The binder covers a mostly helical surface of a putative acyl carrier protein from Mycobacteriales, where a hydrophobic patch lies among polar side chains, with charged residues around it.

Target sequence: METLSPQFDARIRSVLDKLGKMPVAASDIDSASDLYDSGLTSHSSVNVMIGLEDEFDIEFPDSMLQKSTFASIDAISAAVSQLAG

Starting nanobody (VHH): QLQLQESGPGLVKPSETLSLTCTVSGGSVSDRRYFWGWIRQPPGKGLEWIGDILGEDWPNYNPSLENRVTISVDTSKNQFSLKLSSVTAADTAVYYCARFVLTEDSEALVDVRGQGTLVTVSS

The predicted pose of the binder on its target:
């Protein structure tokens, strides 16, 4: 289910840089690392979600409206891959 | 028109849990465009944001209160609630429920606020 597409990874990292409000560049964050430890907050993760919906032309379902969905670049990639199909 | 109405006990004993409910009319607590939450104003002090929640599972809490606060949603009653545990006299305040909108800078701004309810912590 999870994809390792370089295209998804780069686009996810771009959205994180734009909207995540983290003190660290997304290129410096390991894809498995906890984004909240890197400075993501509950409010900024919602703006990241909205940015991902726009970037990938997807809509996150209510079941994914939770902190864990956005906890790492890997988690985001898995969710986007599932929704983008 | 969206209206928010606080309800709950006005007097709470020290060390117990403060519990308030906000009833929403003219809108839905399930509307994912909005966060639903609580602010308070202690006597003679400014407003303090307590926390808010998106949907049922995505809360955000004031770090200074985080270990004592739970905000939850009851979609069947179109209500959301506040529980603040282990209260002291410092928790005496007017409590307001509110609907928040999120800015692009990840700040939550009050969009609609209830009338407020005084909660006194006293034996």
């Amino acid at each position: 289910m999870e994809t390792l597409s370089p295209q998804f990874d780069a686009r996810i990292r771009s959205v994180l840089d734009k909207l995540g409000k983290m003190p660290v560049a997304a290129s410096d964050i390991d894809s498995a690392s906890d984004l909240y430890d890197s400075g993501l907050t509950s409010h900024s993760s919602v703006n990241v979600m909205i940015g991902l919906e726009d970037e990938f032309d997807i809509e996150f379902p209510d079941s994914m409206l939770q902190k864990s969905t956005f906890a790492s670049i890997d988690a985001i990639s898995a969710a986007v891959s599932q929704l983008a199909g | 028109q969206l209206q928010l109405q606080e309800s709950g006990p006005g007097l709470v004993k020290p060390s117990e849990t403060l519990s308030l409910t906000c009833t929403v009319s003219g809108g839905s607590v399930s509307d994912r465009r909005y966060f639903w939450g609580w602010i308070r104003q202690p006597p003679g002090k400014g407003l303090e944001w307590i926390g808010d929640i998106l949907g049922e599972d995505w809360p955000n809490y004031n770090p200074s209160l985080e270990n004592r606060v739970t905000i939850s949603v009851d979609t069947s009653k179109n209500q959301f609630s506040l529980k603040l545990s282990s209260v002291t006299a410092a928790d005496t305040a007017v409590y307001y429920c509110a609907r928040f909108v999120l800015t692009e800078d990840s700040e939550a701004l009050v969009d609609v606020r209830g009338q407020g309810t005084l909660v006194t912590v006293s034996s």

Every structure and binding outcome here comes from prediction, not measurement. Numbering is sequential along each chain, not by an antibody scheme.

At the start, the binder's CDR1 reaches the target's acidic E53 and D62, CDR2 covers the patch around V46 and L65, and CDR3 meets N47 and K21. All three loops converge on target H43. Each design makes one substitution in the template, the best design so far.

## Design 1: F35Y

Would you expect F35Y to help this binder engage the target?

Result: No, it is predicted to hinder engagement. In CDR1, F35 rests against target H43 and V46. With tyrosine, the binder cannot be placed reliably, so crowding by the added hydroxyl is only a possibility.

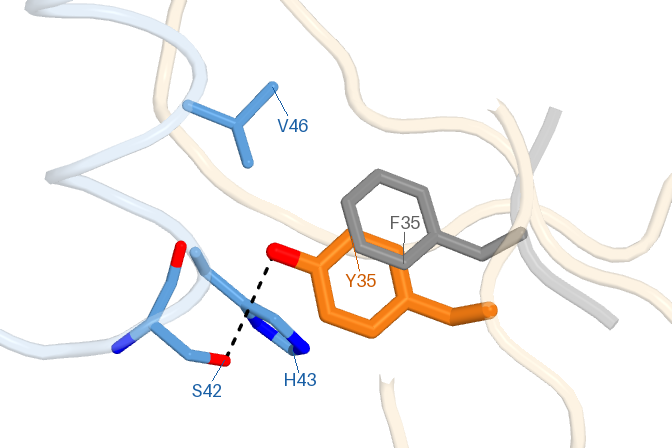
F35Y, with the old side chain gray, the new one orange, and target S42, H43 and V46 blue. These views use one predicted model apiece and draw its polar contacts as dashes; the description keeps to bonds found in a majority of the models.

## Design 2: D52Y

Suppose D52Y is introduced. What happens to binding?

Result: It is expected to weaken. D52 in CDR2 hydrogen-bonds to target H43, while the variant has no dependable pose. A bulky, neutral ring probably cannot replace a short carboxylate beside this histidine.

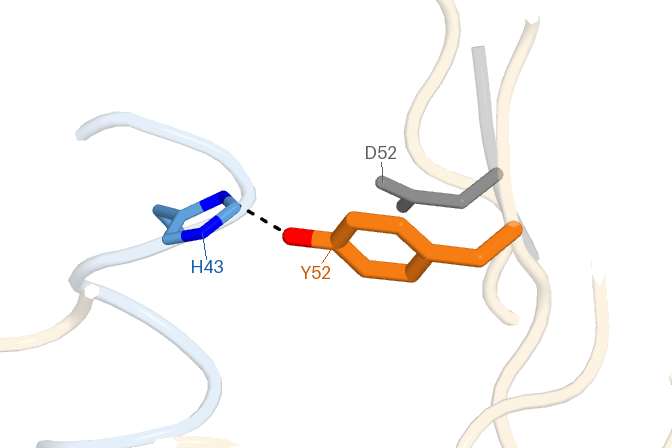
D52Y beside target H43.

## Design 3: R32I

Next comes R32I. What does binding do?

Result: Predicted binding decreases. R32 in CDR1 forms salt bridges with target E53 and D62, hydrogen-bonds to the F60 backbone and leans on L65. The variant's placement is uncertain, but isoleucine lacks the charge and donors that suit this acidic edge.

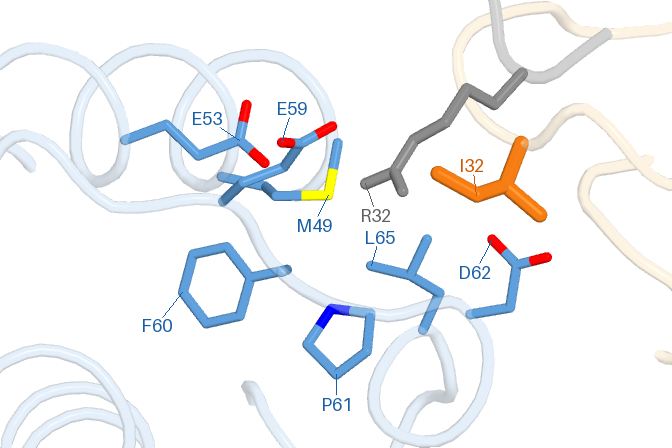
R32I with target E53, F60, D62 and L65.

## Design 4: N60Q

Would you expect N60Q to help?

Result: No, modelled engagement seems unaffected, and N60 stays. This CDR2 asparagine touches target S42 and H43, hydrogen-bonding to H43. Glutamine keeps those neighbours but bonds to the side chain and backbone of S42 instead, apparently an even trade.

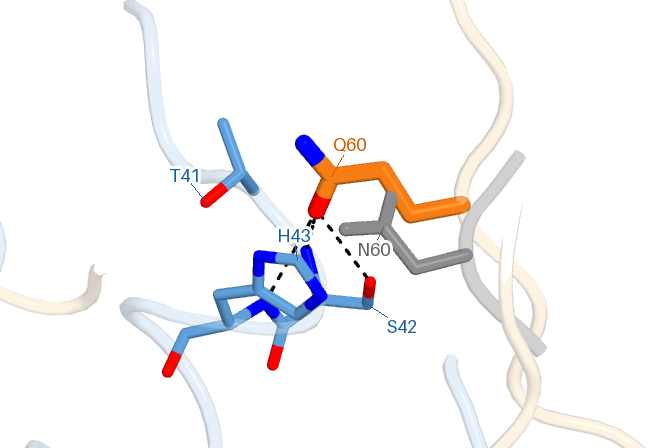
N60Q near target T41, S42 and H43.

## Design 5: W58T

Suppose the binder carries W58T. How does it fare?

Result: Binding is predicted to weaken. W58 in CDR2 spreads across target S45, V46, L65, Q66, K67 and F70. Threonine yields no trustworthy pose and may be too short to reach this surface.

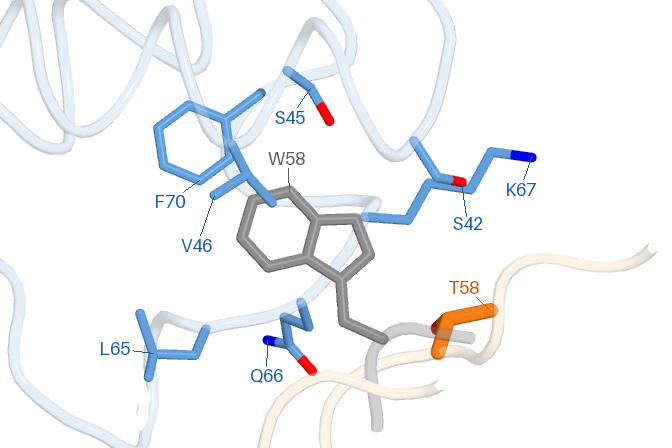
W58T laid onto the template's pose, with target V46, L65, Q66, K67 and F70.

## Design 6: D52Q

What happens to binding with D52Q?

Result: Computed binding falls sharply. Glutamine can form hydrogen bonds, yet no reliable structure shows it replacing the aspartate's bond to target H43. Together with D52Y, this suggests that short reach, negative charge or both matter here.

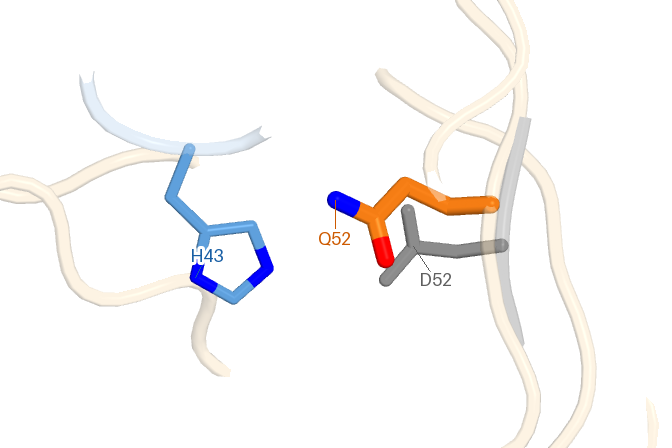
D52Q beside target H43.

## Design 7: W58L

Should W58L help the binder engage?

Result: No, predicted engagement is about the same, and W58 stays. Leucine keeps target L65, Q66 and K67 but gives up S45, V46 and F70, while binder D57 gains contact with Q66. Unlike threonine, leucine may supply enough hydrophobic surface to get by.

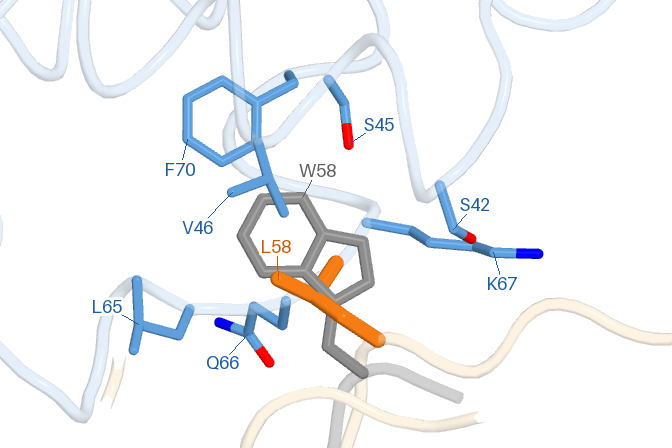
W58L with target S45, V46, L65, Q66, K67 and F70.

## Design 8: L54F

Suppose L54F is introduced. What becomes of binding?

Result: It is predicted to improve, and L54F enters the template. In CDR2, leucine touches target V46; phenylalanine also reaches M49, plausibly filling the hydrophobic patch better. Meanwhile, binder R32 trades its salt bridge with target D62 for one with E59.

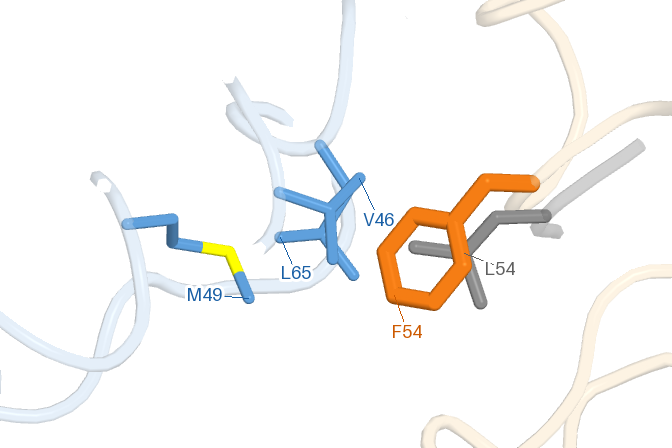
L54F with target V46, M49 and L65.

## Design 9: L102T

Now take L102T. What happens to binding?

Result: Modelled binding decreases. L102 in CDR3 lies against target H43, V46 and N47, whereas threonine only grazes H43 and N47, probably being too small. Binder N60 gains a hydrogen bond to target S42, but binder W58 loses one to S45, and binder D105 loses its salt bridge with K21.

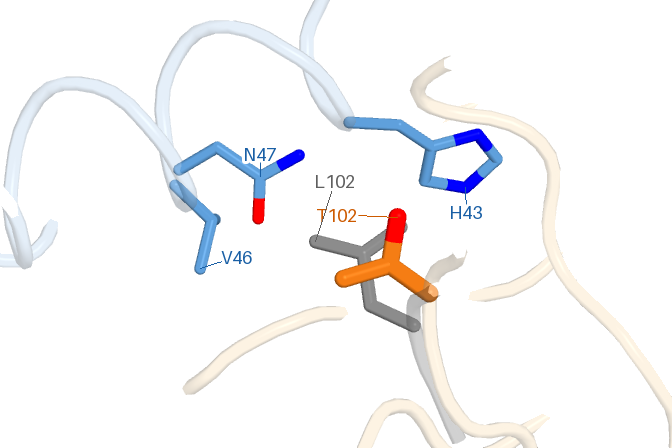
L102T with target H43, V46 and N47.

## Design 10: D57N

Would you expect D57N to aid engagement?

Result: Yes, it is predicted to help, and it joins L54F in the template. This CDR2 position merely brushes target Q66 and K67 before, and L65 and Q66 after. Binder N60 shifts its hydrogen bond from target H43's side chain to its backbone. These contacts do not clearly explain the gain.

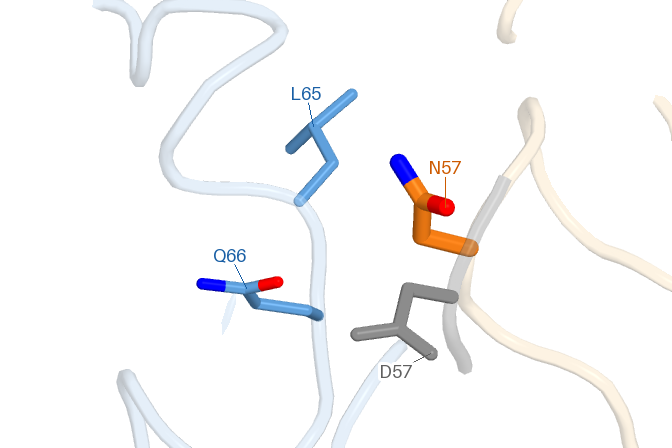
D57N near target L65 and Q66.

## Design 11: L102Y

Suppose the substitution is L102Y. How does binding respond?

Result: It is expected to weaken greatly. Tyrosine hydrogen-bonds to target H43 but abandons leucine's contacts with V46 and N47. Binder N60 loses its bond to the H43 backbone, and binder S106 its packing against H43 and S44, suggesting that the ring disturbs its neighbours.

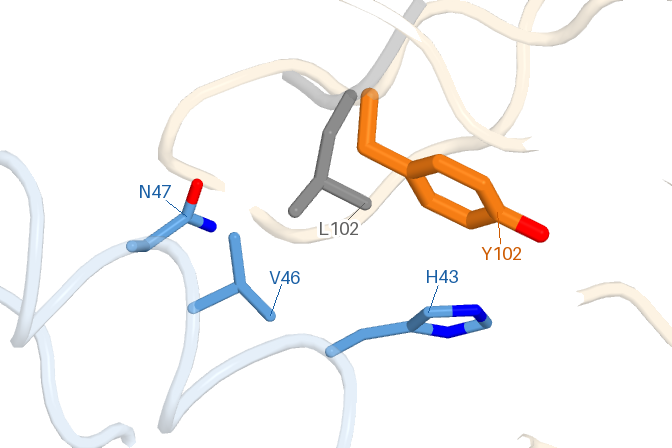
L102Y with target H43, V46 and N47.

## Design 12: F54M

Consider F54M. Where does binding go?

Result: Predicted binding drops steeply. Methionine touches target V46 and M49 just as phenylalanine does, so the contacts do not explain the loss. A flat, rigid ring may fit here better than a flexible chain.

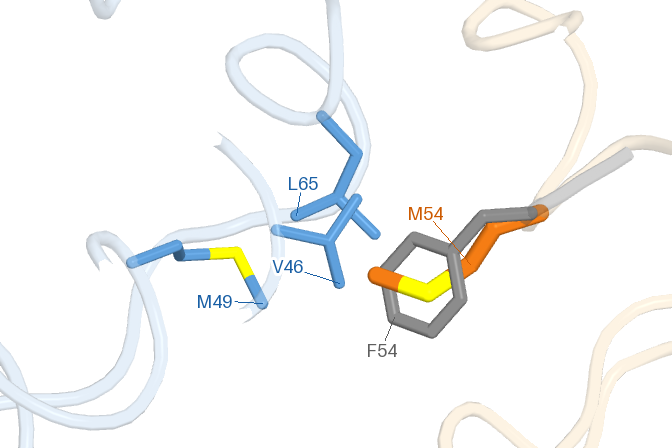
F54M with target V46, M49 and L65.

## Design 13: F35T

Do you expect F35T to help?

Result: Yes, computed engagement improves, and the template adds F35T. Phenylalanine touches target H43 and V46, while threonine makes no consistent target contact. Since the larger tyrosine fares worse, removing bulk may let neighbouring residues settle, though the contacts do not show this.

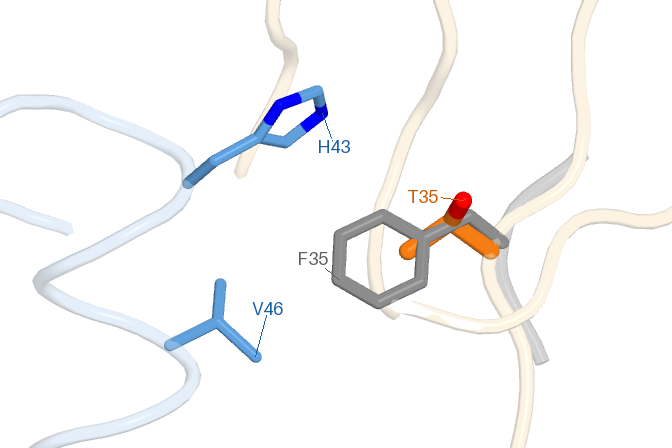
F35T with target H43 and V46.

## Design 14: E104L

Suppose E104L is introduced. What follows for binding?

Result: Little change is predicted, and E104 stays. This CDR3 glutamate only skims target K21 and N47; leucine does likewise and also skims L19. The position seems too peripheral for this change to matter.

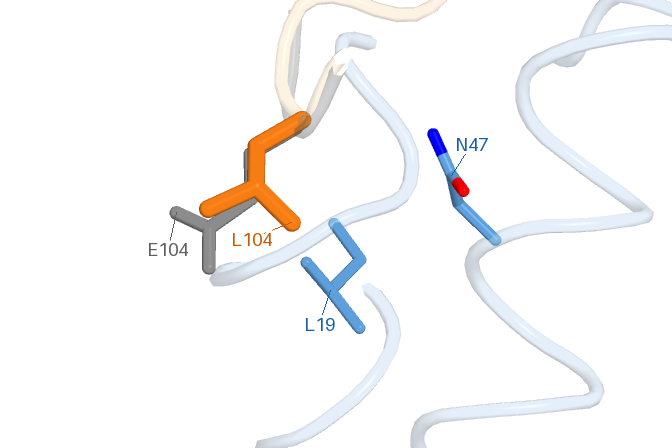
E104L near target L19 and N47.

## Design 15: W58M

What happens to binding with W58M?

Result: Modelled binding decreases. Methionine keeps target S45, V46, L65, Q66 and F70, but loses the M49 and K67 contacts and the S45 hydrogen bond that tryptophan makes in this template. Leucine holds level in an earlier template with less coverage, so shape or context probably matters too.

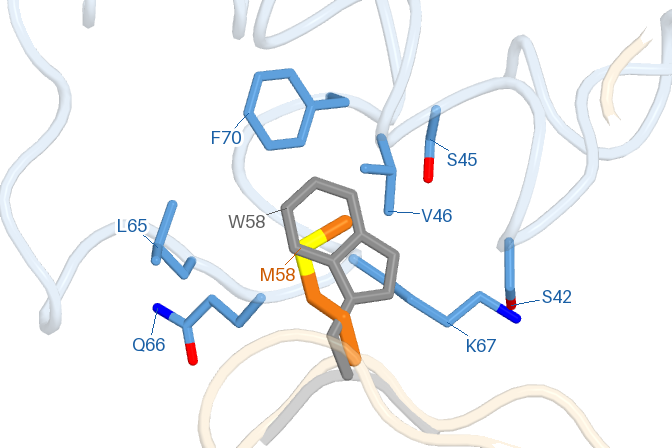
W58M with target S45, V46, L65, Q66, K67 and F70.

## Design 16: S106L

Would you expect S106L to help engage the target?

Result: No, it is predicted to hinder engagement severely. S106 in CDR3 sits against target H43 and S44 and hydrogen-bonds to N47. Leucine touches K21, S44 and N47 but cannot make that bond. Salt bridges from binder D105 to target K21 and binder R32 to target D62, present in this template, also vanish. The missing hydroxyl and added bulk may both contribute.

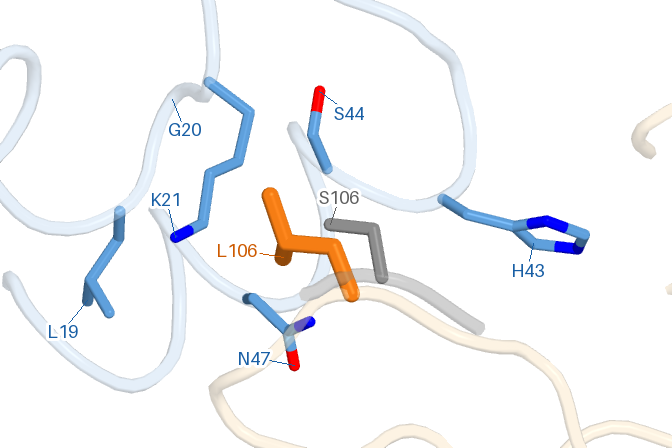
S106L with target K21, H43, S44 and N47.

## What this target asks of a binder

The best design is F35T/L54F/D57N, predicted to bind far better than the start.

Its sequence: QLQLQESGPGLVKPSETLSLTCTVSGGSVSDRRYTWGWIRQPPGKGLEWIGDIFGENWPNYNPSLENRVTISVDTSKNQFSLKLSSVTAADTAVYYCARFVLTEDSEALVDVRGQGTLVTVSS

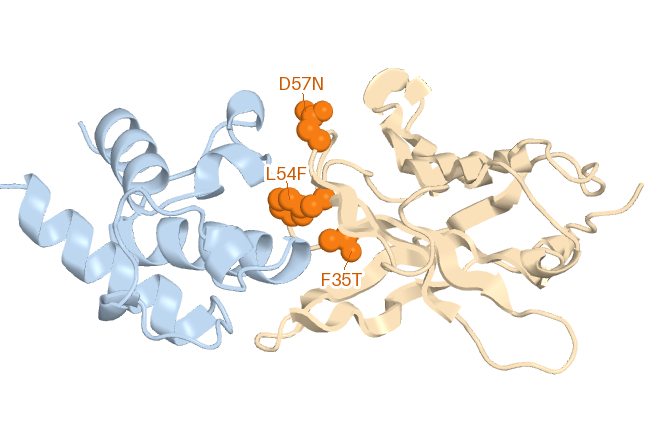
The final complex, target pale blue and binder pale orange, with the F35T/L54F/D57N side chains as orange spheres.

Over target V46, M49 and L65, the predictions favor aromatic binder residues, F54 and W58. Methionine is disfavored at both positions, as is threonine at 58, although leucine there is tolerated in the starting design.

Around target H43 and N47, they favor closely sized binder side chains: short, acidic D52, aliphatic L102 and small, hydrogen-bonding S106, with either amide at 60. At the edges, they favor complementary charge, with binder R32 facing target E53, E59 and D62. Binder D105 likewise pairs with target K21, though it is never varied.

Threonine at binder position 35 and asparagine at 57 are preferred despite little direct contact. Above all, the predictions argue against adding bulk at binder positions 35, 52, 102 and 106, removing the ring at 54, or replacing the charge at 32 with a hydrophobic side chain.